Changing an antibody interface with archaeal ribosomal protein L35ae

The target is the archaeal 50S ribosomal protein L35ae: MKGRIQAFRQSRRVSNPRYAVVKPSIEGNYIGRKVVYTTLTGKKIAGKVRKNHGNALLVCFSHGLPGLALGSDVEFMPSSKAK

The starting binder is an antibody Fv: VH: QVQLPESGPRLVKPSETLSLTCSVSGESIISRGDFWTWIRQHPGKGLEWIGNIIYSGYTDYSPSLKTRLTISIDTSKNQFYLRLNSATAADTAVYYCAREALLEFDYGEEGDAIDVWGQGTTVTVSS VL: DIVMTQSPLSLPVTPGEPASISCRSSQSLDTSDGYTYLDWYLQKPGQSPQLLIYLATMRFSGVPDRFSGSGSGTYFTLKISRVEAEDVGVYYCMQDLDSPYTFGQGTKVEIK

Here is the predicted structure of the unmutated complex.
């Protein structure tokens, strides 16, 4: 399941934005879901959905995203809970 | 130092469009990806979140107002706007613009909150 | 919509004494990564609301330490350890876990 980065967010003290507003292709509750951005060189940057915001999600990534990630797709990982 | 003055007509006739402007000063509305927010307060009642907009044009609307509501942004003027069509007496309220921002409370730890409010403008919907 | 319910709605106080306001949500405001999306605001007479507490417990910059927030799940409390005359006004809880963001009805704090 995919989503699209709509905007970056950052606090007043942080120079690299780790937060993105992501619109999921299928609306729903994704809080706590793992999200992955793949760079042009194939490196993966993982994040988690922090909270909902309307039909979009606030996602906190482990590292700052490159500026060209704006408007790009991300992949939502399936729930890892099997039992 | 950030200020969010609201402006627009104070009296609106029923069935007409309520239109307000929030003029952001002291920072750029695009610099941090904040949610630029409208909230209203009805006479003798509490606060109601109306909706917000981010610099890319993405909006989020209260379901109760969604069919009549447009929030828009002009990044070159550092302003965002509220339009509420088909006004009724129930839309009489004090209208606030506000900023929803990420607030750092510990290194690398942030919370999301509405940290700046405008002074409010009273809009009356009356014949 | 998440319904927020405050108690009491009116709270007369004597300066120097403690005050306590509670807030309940119709569903949990906790997330699996440990955050609780409950904020407190004060609206002083004739003023706009101002942020006091976010994430249930975090004091906003410049808010005196006599204000403290606590709670999780569906029950939350704002405490003022020693009420001062400047603390009068209407206190609102608000959830910002999911839109539409929703406020409690308000608790009016006033001097006896």
């Amino acid at each position: 399941m995919k989503g699209r980065i709509q905007a970056f967010r950052q606090s007043r003290r942080v120079s690299n934005p780790r937060y993105a507003v992501v619109k999921p292709s299928i609306e729903g509750n994704y809080i706590g879901r793992k999200v992955v951005y793949t760079t042009l060189t194939g490196k993966k940057i993982a994040g988690k959905v922090r909270k909902n915001h309307g039909n979009a999600l606030l996602v906190c990534f482990s590292h700052g995203l490159p500026g060209l990630a704006l408007g790009s797709d991300v992949e939502f990982m399936p729930s890892s809970k099997a039992k | 130092q950030v200020q969010l003055p609201e402006s627009g007509p104070r009296l609106v006739k029923p069935s007409e469009t309520l239109s307000l402007t929030c003029s952001v000063s002291g920072e750029s509305i695009i610099s941090r990806g904040d949610f630029w927010t409208w909230i209203r307060q009805h006479p003798g009642k509490g606060l109601e979140w109306i909706g917000n907009i981010i610099y890319s044009g993405y909006t989020d609307y209260s379901p109760s107002l969604k069919t009549r509501l447009t929030i828009s942004i002009d990044t070159s003027k550092n302003q965002f706007y509220l339009r509420l069509n088909s006004a009724t007496a129930a839309d009489t309220a004090v209208y606030y613009c506000a900023r929803e921002a990420l607030l750092e409370f510990d290194y690398g730890e942030e919370g999301d909150a509405i940290d700046v409010w405008g002074q409010g403008t009273t809009v009356t919907v009356s014949s | 919509d998440i319904v927020m319910t405050q108690s009491p709605l009116s709270l007369p106080v004597t300066p120097g004494e403690p005050a306590s306001i509670s807030c309940r949500s119709s569903q949990s405001l906790d997330t699996s990564d440990g955050y609780t999306y409950l904020d407190w605001y004060l609206q002083k007479p004739g003023q706009s609301p101002q942020l006091l507490i976010y994430l249930a417990t975090m004091r906003f910059s410049g808010v005196p330490d006599r204000f403290s927030g606590s709670g999780s799940g569906t029950y939350f409390t704002l405490k003022i350890s020693r009420v001062e005359a400047e603390d009068v006004g209407v206190y609102y809880c608000m959830q910002d876990l999911d839109s539409p963001y929703t406020f409690g009805q308000g608790t009016k704090v006033e001097i006896k």

The site spans target strands and loops rich in positive charge, including R9, R12, R13, R18, R50 and K51, with A7, Y19 and V21 offering surfaces for packing. Antibody residues are marked heavy or light and numbered sequentially along each chain. All structures and binding effects here are computed, and only experiments could confirm them. Each step is compared with the parent sequence, the best design up to that point.

1. What does heavy G33W + D34Q do in CDR-H1? Predicted binding is far weaker, and the parent sequence stays. Heavy G33 hydrogen-bonds to target R9 through its backbone, and heavy D34 forms a salt bridge with target R12. The variant cannot be placed reliably. Crowding by tryptophan or the loss of charge could be responsible.

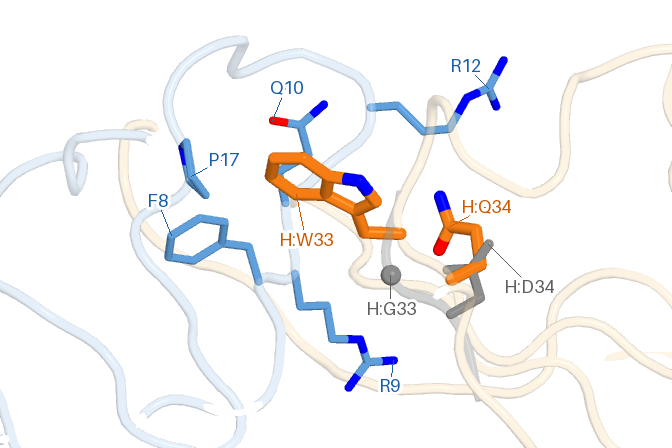
Heavy G33W + D34Q, with old side chains in gray, new ones in orange, and target R9, Q10 and R12 in blue. These views use one predicted model apiece and draw its polar contacts as dashes; the text counts only contacts that most of the models share.

2. How does heavy E110D fare in CDR-H3? It is predicted to bind better and is carried forward. The shorter acid gives up a salt bridge to target R18 but keeps its hydrogen bond and packing with target Y19. It adds contacts with target N16 and a backbone hydrogen bond to target R50, suggesting a better fit among these polar groups.

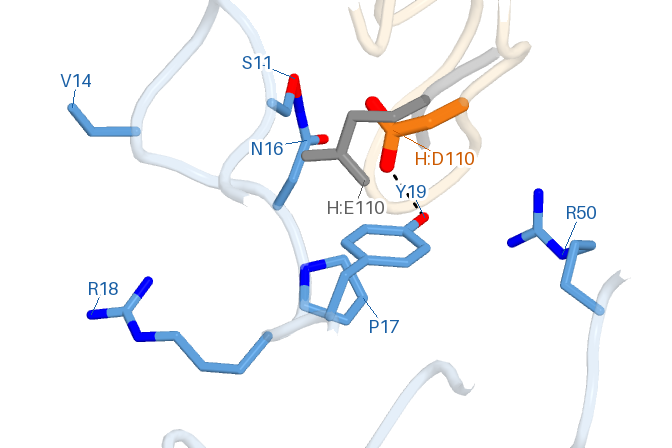
Heavy E110D with target N16, R18, Y19 and R50.

3. What follows from heavy R32S + I54Y, in CDR-H1 and CDR-H2? The modelled interaction gets much weaker, so neither is kept. In the parent sequence, heavy R32 contacts the target loop from Q10 to R12, and heavy I54 rests against target A7 and R9. No dependable pose emerges; serine may lose loop contacts, or tyrosine may be too large.

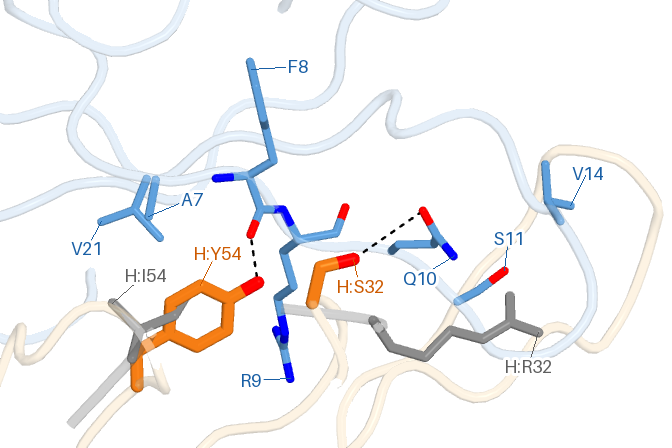
Heavy R32S + I54Y with target A7, R9, Q10 and S11.

4. Does heavy E104Y in CDR-H3 make a difference? It is predicted to be neutral and is not adopted. Tyrosine loses the glutamate's salt bridge to target R13 and its contact with target N16, but still lies against that arginine. The charge pair appears dispensable, or new contacts elsewhere offset its loss.

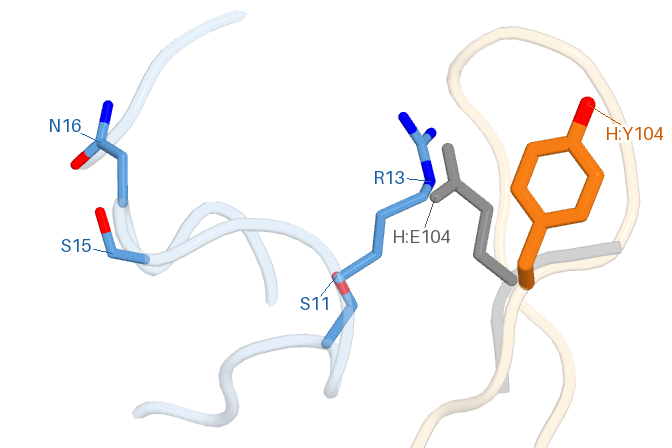
Heavy E104Y beside target R13 and N16.

5. What about heavy D110E + light D96N? Predicted binding is weaker, and the parent sequence stands. Heavy E110 regains target R18 and loses target N16, while light N96 in CDR-L3 keeps the backbone hydrogen bond to target K51. Undoing step 2 probably contributes, and removing a negative charge near the lysine may too.

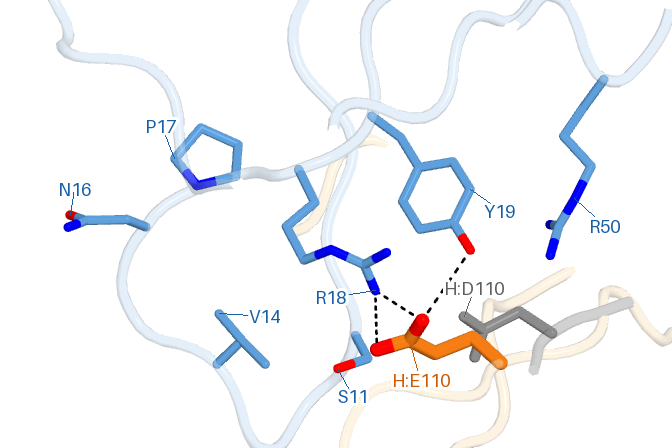
Heavy D110E with target N16, R18, Y19 and R50.

6. How does the design respond to heavy Y58G + L102W? It underperforms severely in silico, and both changes are dropped. Heavy Y58 in CDR-H2 contacts target V21 and the backbone around target N55, while heavy L102 in CDR-H3 nestles among target R9, Q10, S11 and Y19. With no trustworthy model of the new complex, lost contacts at one position and crowding at the other are both plausible.

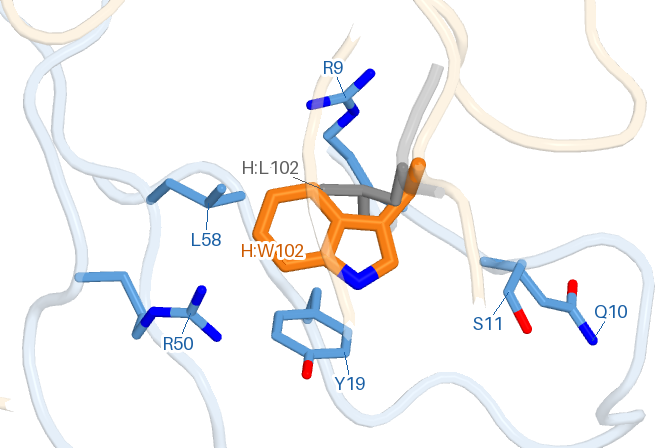
Heavy L102W with target R9, Q10, S11 and Y19.

7. What is the effect of heavy L102I + light D96E? The modelled interaction gets stronger, and both join the parent sequence. Isoleucine packs against the same residues as leucine, though a backbone hydrogen bond with target R12 goes. The longer light E96 makes a salt bridge to target K51 that the aspartate lacks in the parent sequence, and heavy D110 now pairs with target R18. This step alone cannot divide the credit.

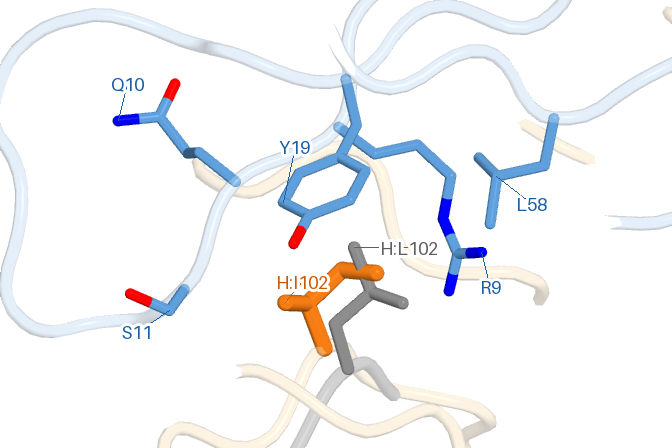
Heavy L102I with target R9, Q10, S11 and Y19.

8. Where does heavy E27T + E100D lead? The pair is predicted to be deleterious and is set aside. Heavy T27 in CDR-H1 loses the salt bridge to target R12 and finds no lasting replacement. Heavy D100 in CDR-H3 keeps its backbone bond to target R9, but heavy D112 and light E96 lose salt bridges to target R9 and K51, respectively. Poorer charge pairing is a likely cause.

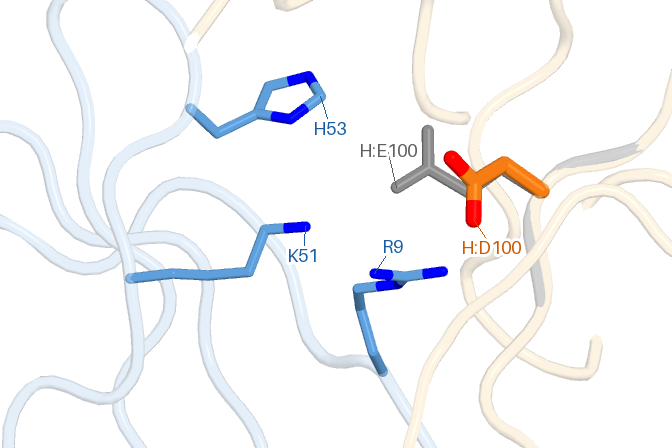
Heavy E100D with target R9, K51 and H53.

9. What happens when heavy Y58F + light Y35F removes two hydroxyls? The design is predicted to bind worse, so both tyrosines stay. Heavy F58 still touches target V21 and A56, and light F35 in CDR-L1 still touches target R50. Hydrogen bonds from heavy Y58 to the target backbone at H53, N55 and A56 vanish, which may be costly while the ring remains in place. The light change could also contribute.

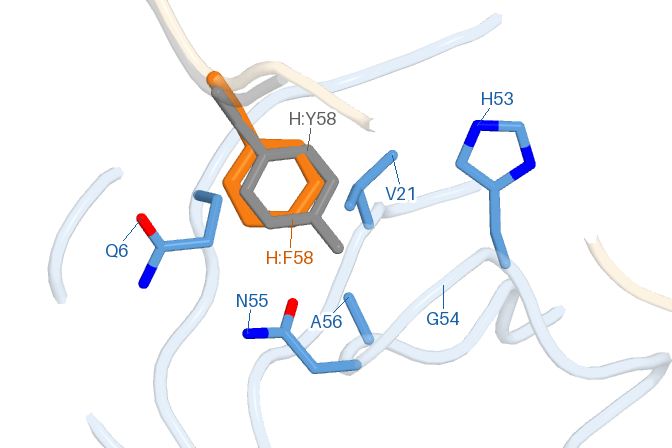
Heavy Y58F with target V21, H53, N55 and A56.

10. How does heavy R32H + D112T compare? It outperforms the parent sequence in silico and replaces it. Heavy H32 keeps the backbone bond to target Q10 and the packing against target Q10 and R12, but loses bonds to target S11 and V14. Heavy T112 in CDR-H3 trades salt bridges with target R9 and K51 for a hydrogen bond to the lysine, and heavy E100 takes over the arginine. A mostly neutral histidine may suit this positive loop, though its effect is not isolated.

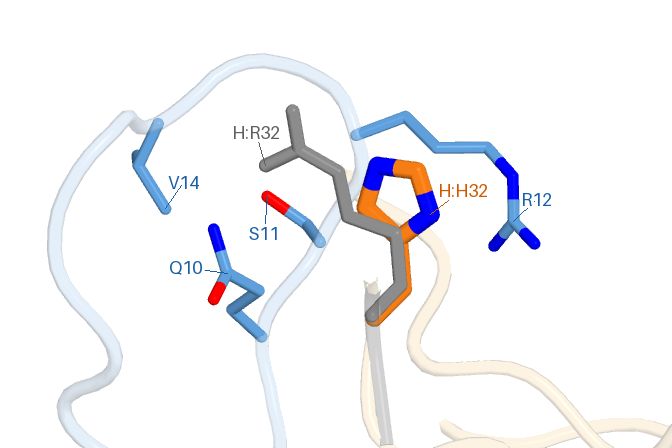
Heavy R32H with target Q10, S11, R12 and V14.

11. What comes of heavy D60T + E100Q? The modelled interaction gets weaker, and neither is retained. Heavy T60 in CDR-H2 only grazes target H53 and G54, whereas aspartate packs there and bonds to the backbone. Heavy Q100 reduces the salt bridge with target R9 to a hydrogen bond. Either loss could matter, and both changes remove negative charge facing a positive target.

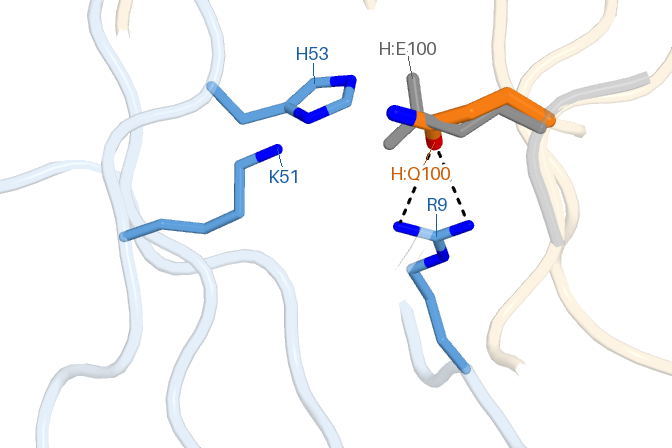
Heavy E100Q with target R9, K51 and H53.

12. What does heavy I102L do on its own? It is predicted to bind worse, so isoleucine stays. Both side chains contact target R9, Q10, S11 and Y19, so their direct partners do not explain the difference. Other heavy residues lose contacts with target H53 and R13, hinting at a shift in fit. The result supports a contribution from isoleucine in step 7.

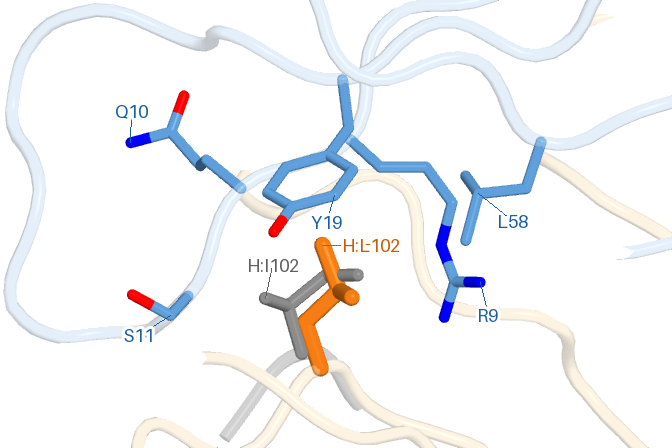
Heavy I102L with target R9, Q10, S11 and Y19.

13. How does heavy I54Y + light Y37S turn out? Predicted binding is much weaker, and the pair is discarded. In the parent sequence, heavy I54 meets target A7 and R9, while light Y37 in CDR-L1 hydrogen-bonds to target R50 and leans on target K51. The variant's position is too uncertain to read contacts. Heavy I54Y also appears in step 3, making its bulk a suspect, although it is not tested alone.

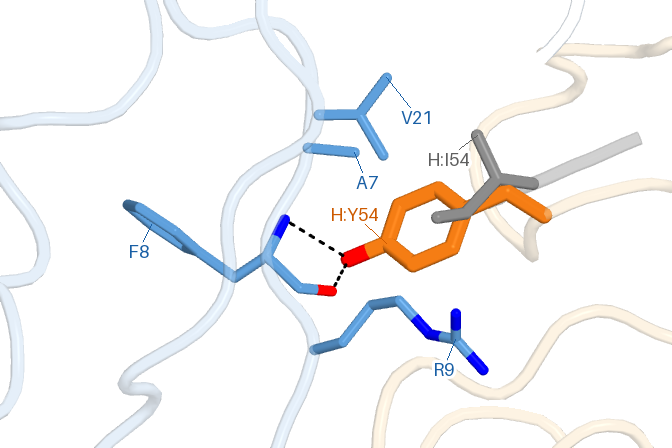
Heavy I54Y with target A7, R9 and V21.

14. What results from heavy T112D + light Y35Q? The combination is predicted to be strongly deleterious, leaving the parent sequence unchanged. Heavy D112 swaps a hydrogen bond to target K51 for a salt bridge to target R9, which heavy E100 loses. Light Q35 hardly reaches target R50, and light Y37 loses its bond to that residue's backbone. Removing an aromatic face from beside the arginine may be the problem.

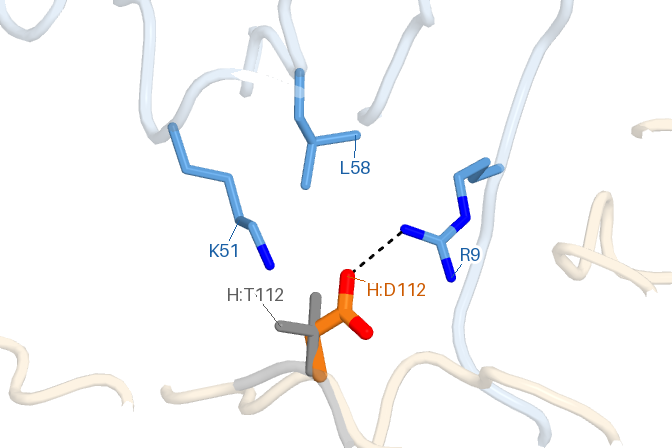
Heavy T112D with target R9, K51 and L58.

15. How does moving a methyl branch with heavy I54L affect the design? It underperforms in silico and is not kept. Leucine contacts target V21 in place of target A7 and R9, and heavy S56 loses its hydrogen bond to the backbone of target Q6. Shape seems to matter here as well as hydrophobicity.

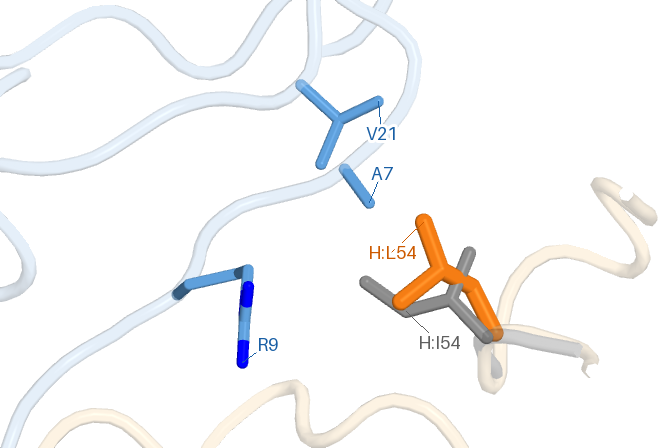
Heavy I54L with target A7, R9 and V21.

16. What happens with heavy Y58P + T112D? Predicted binding is stronger, and both are kept. Proline gives up the tyrosine's hydrogen bonds and its contact with target A56, and sits against target Q6 instead. Heavy D112 forms salt bridges with both target R9 and K51, although heavy E100 and E104 lose theirs. Proline may stiffen CDR-H2, and aspartate may improve charge pairing, but their effects are not separated. Because heavy T112D is also in step 14, light Y35Q is the likelier cause of that loss.

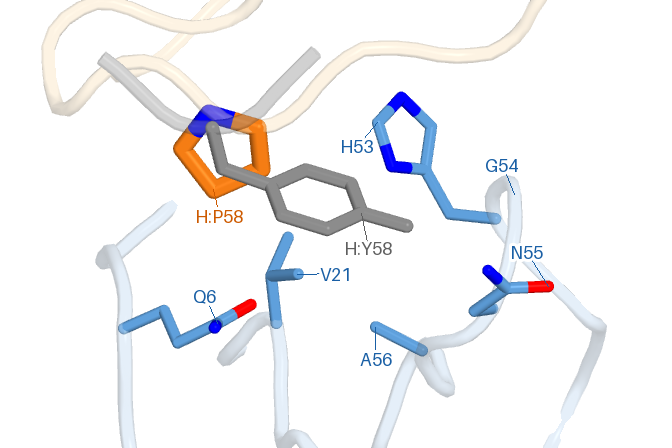
Heavy Y58P with target Q6, V21, H53 and A56.

The best design overall comes from step 16 and is predicted to bind far better than the start. It carries heavy R32H + Y58P + L102I + E110D and light D96E: VH: QVQLPESGPRLVKPSETLSLTCSVSGESIISHGDFWTWIRQHPGKGLEWIGNIIYSGPTDYSPSLKTRLTISIDTSKNQFYLRLNSATAADTAVYYCAREAILEFDYGEDGDAIDVWGQGTTVTVSS VL: DIVMTQSPLSLPVTPGEPASISCRSSQSLDTSDGYTYLDWYLQKPGQSPQLLIYLATMRFSGVPDRFSGSGSGTYFTLKISRVEAEDVGVYYCMQELDSPYTFGQGTKVEIK

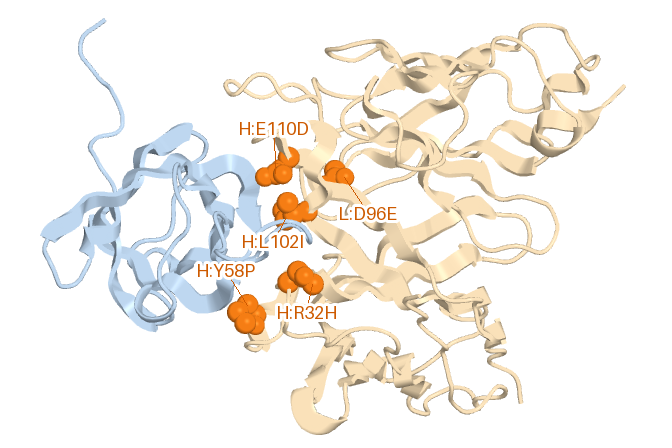
The final complex, with the target in pale blue, the binder in pale orange and side chains that differ from the start as orange spheres.

What does this target want from a binder? The predictions favor acids facing its positive residues: heavy E27 and D34 at target R12, heavy D110 at target R18 and Y19, heavy D112 at target R9 and K51, and light E96 at target K51. Length appears to count, with aspartate preferred to glutamate at heavy 110. Not every acid is essential, since heavy 104 tolerates tyrosine and heavy T112 appears in an improved design.

Around these charges, the models favor isoleucine over leucine at heavy 54 and 102, each supported by a single change. Paired changes give less direct support for histidine at heavy 32, proline at heavy 58, acids at heavy 60 and 100, and tyrosines at light 35 and 37 against target R50 and K51. The predictions argue against large aromatics at heavy 33, 54 and 102, and against removing the rings at light 35 and 37, though each of those large losses involves a second change.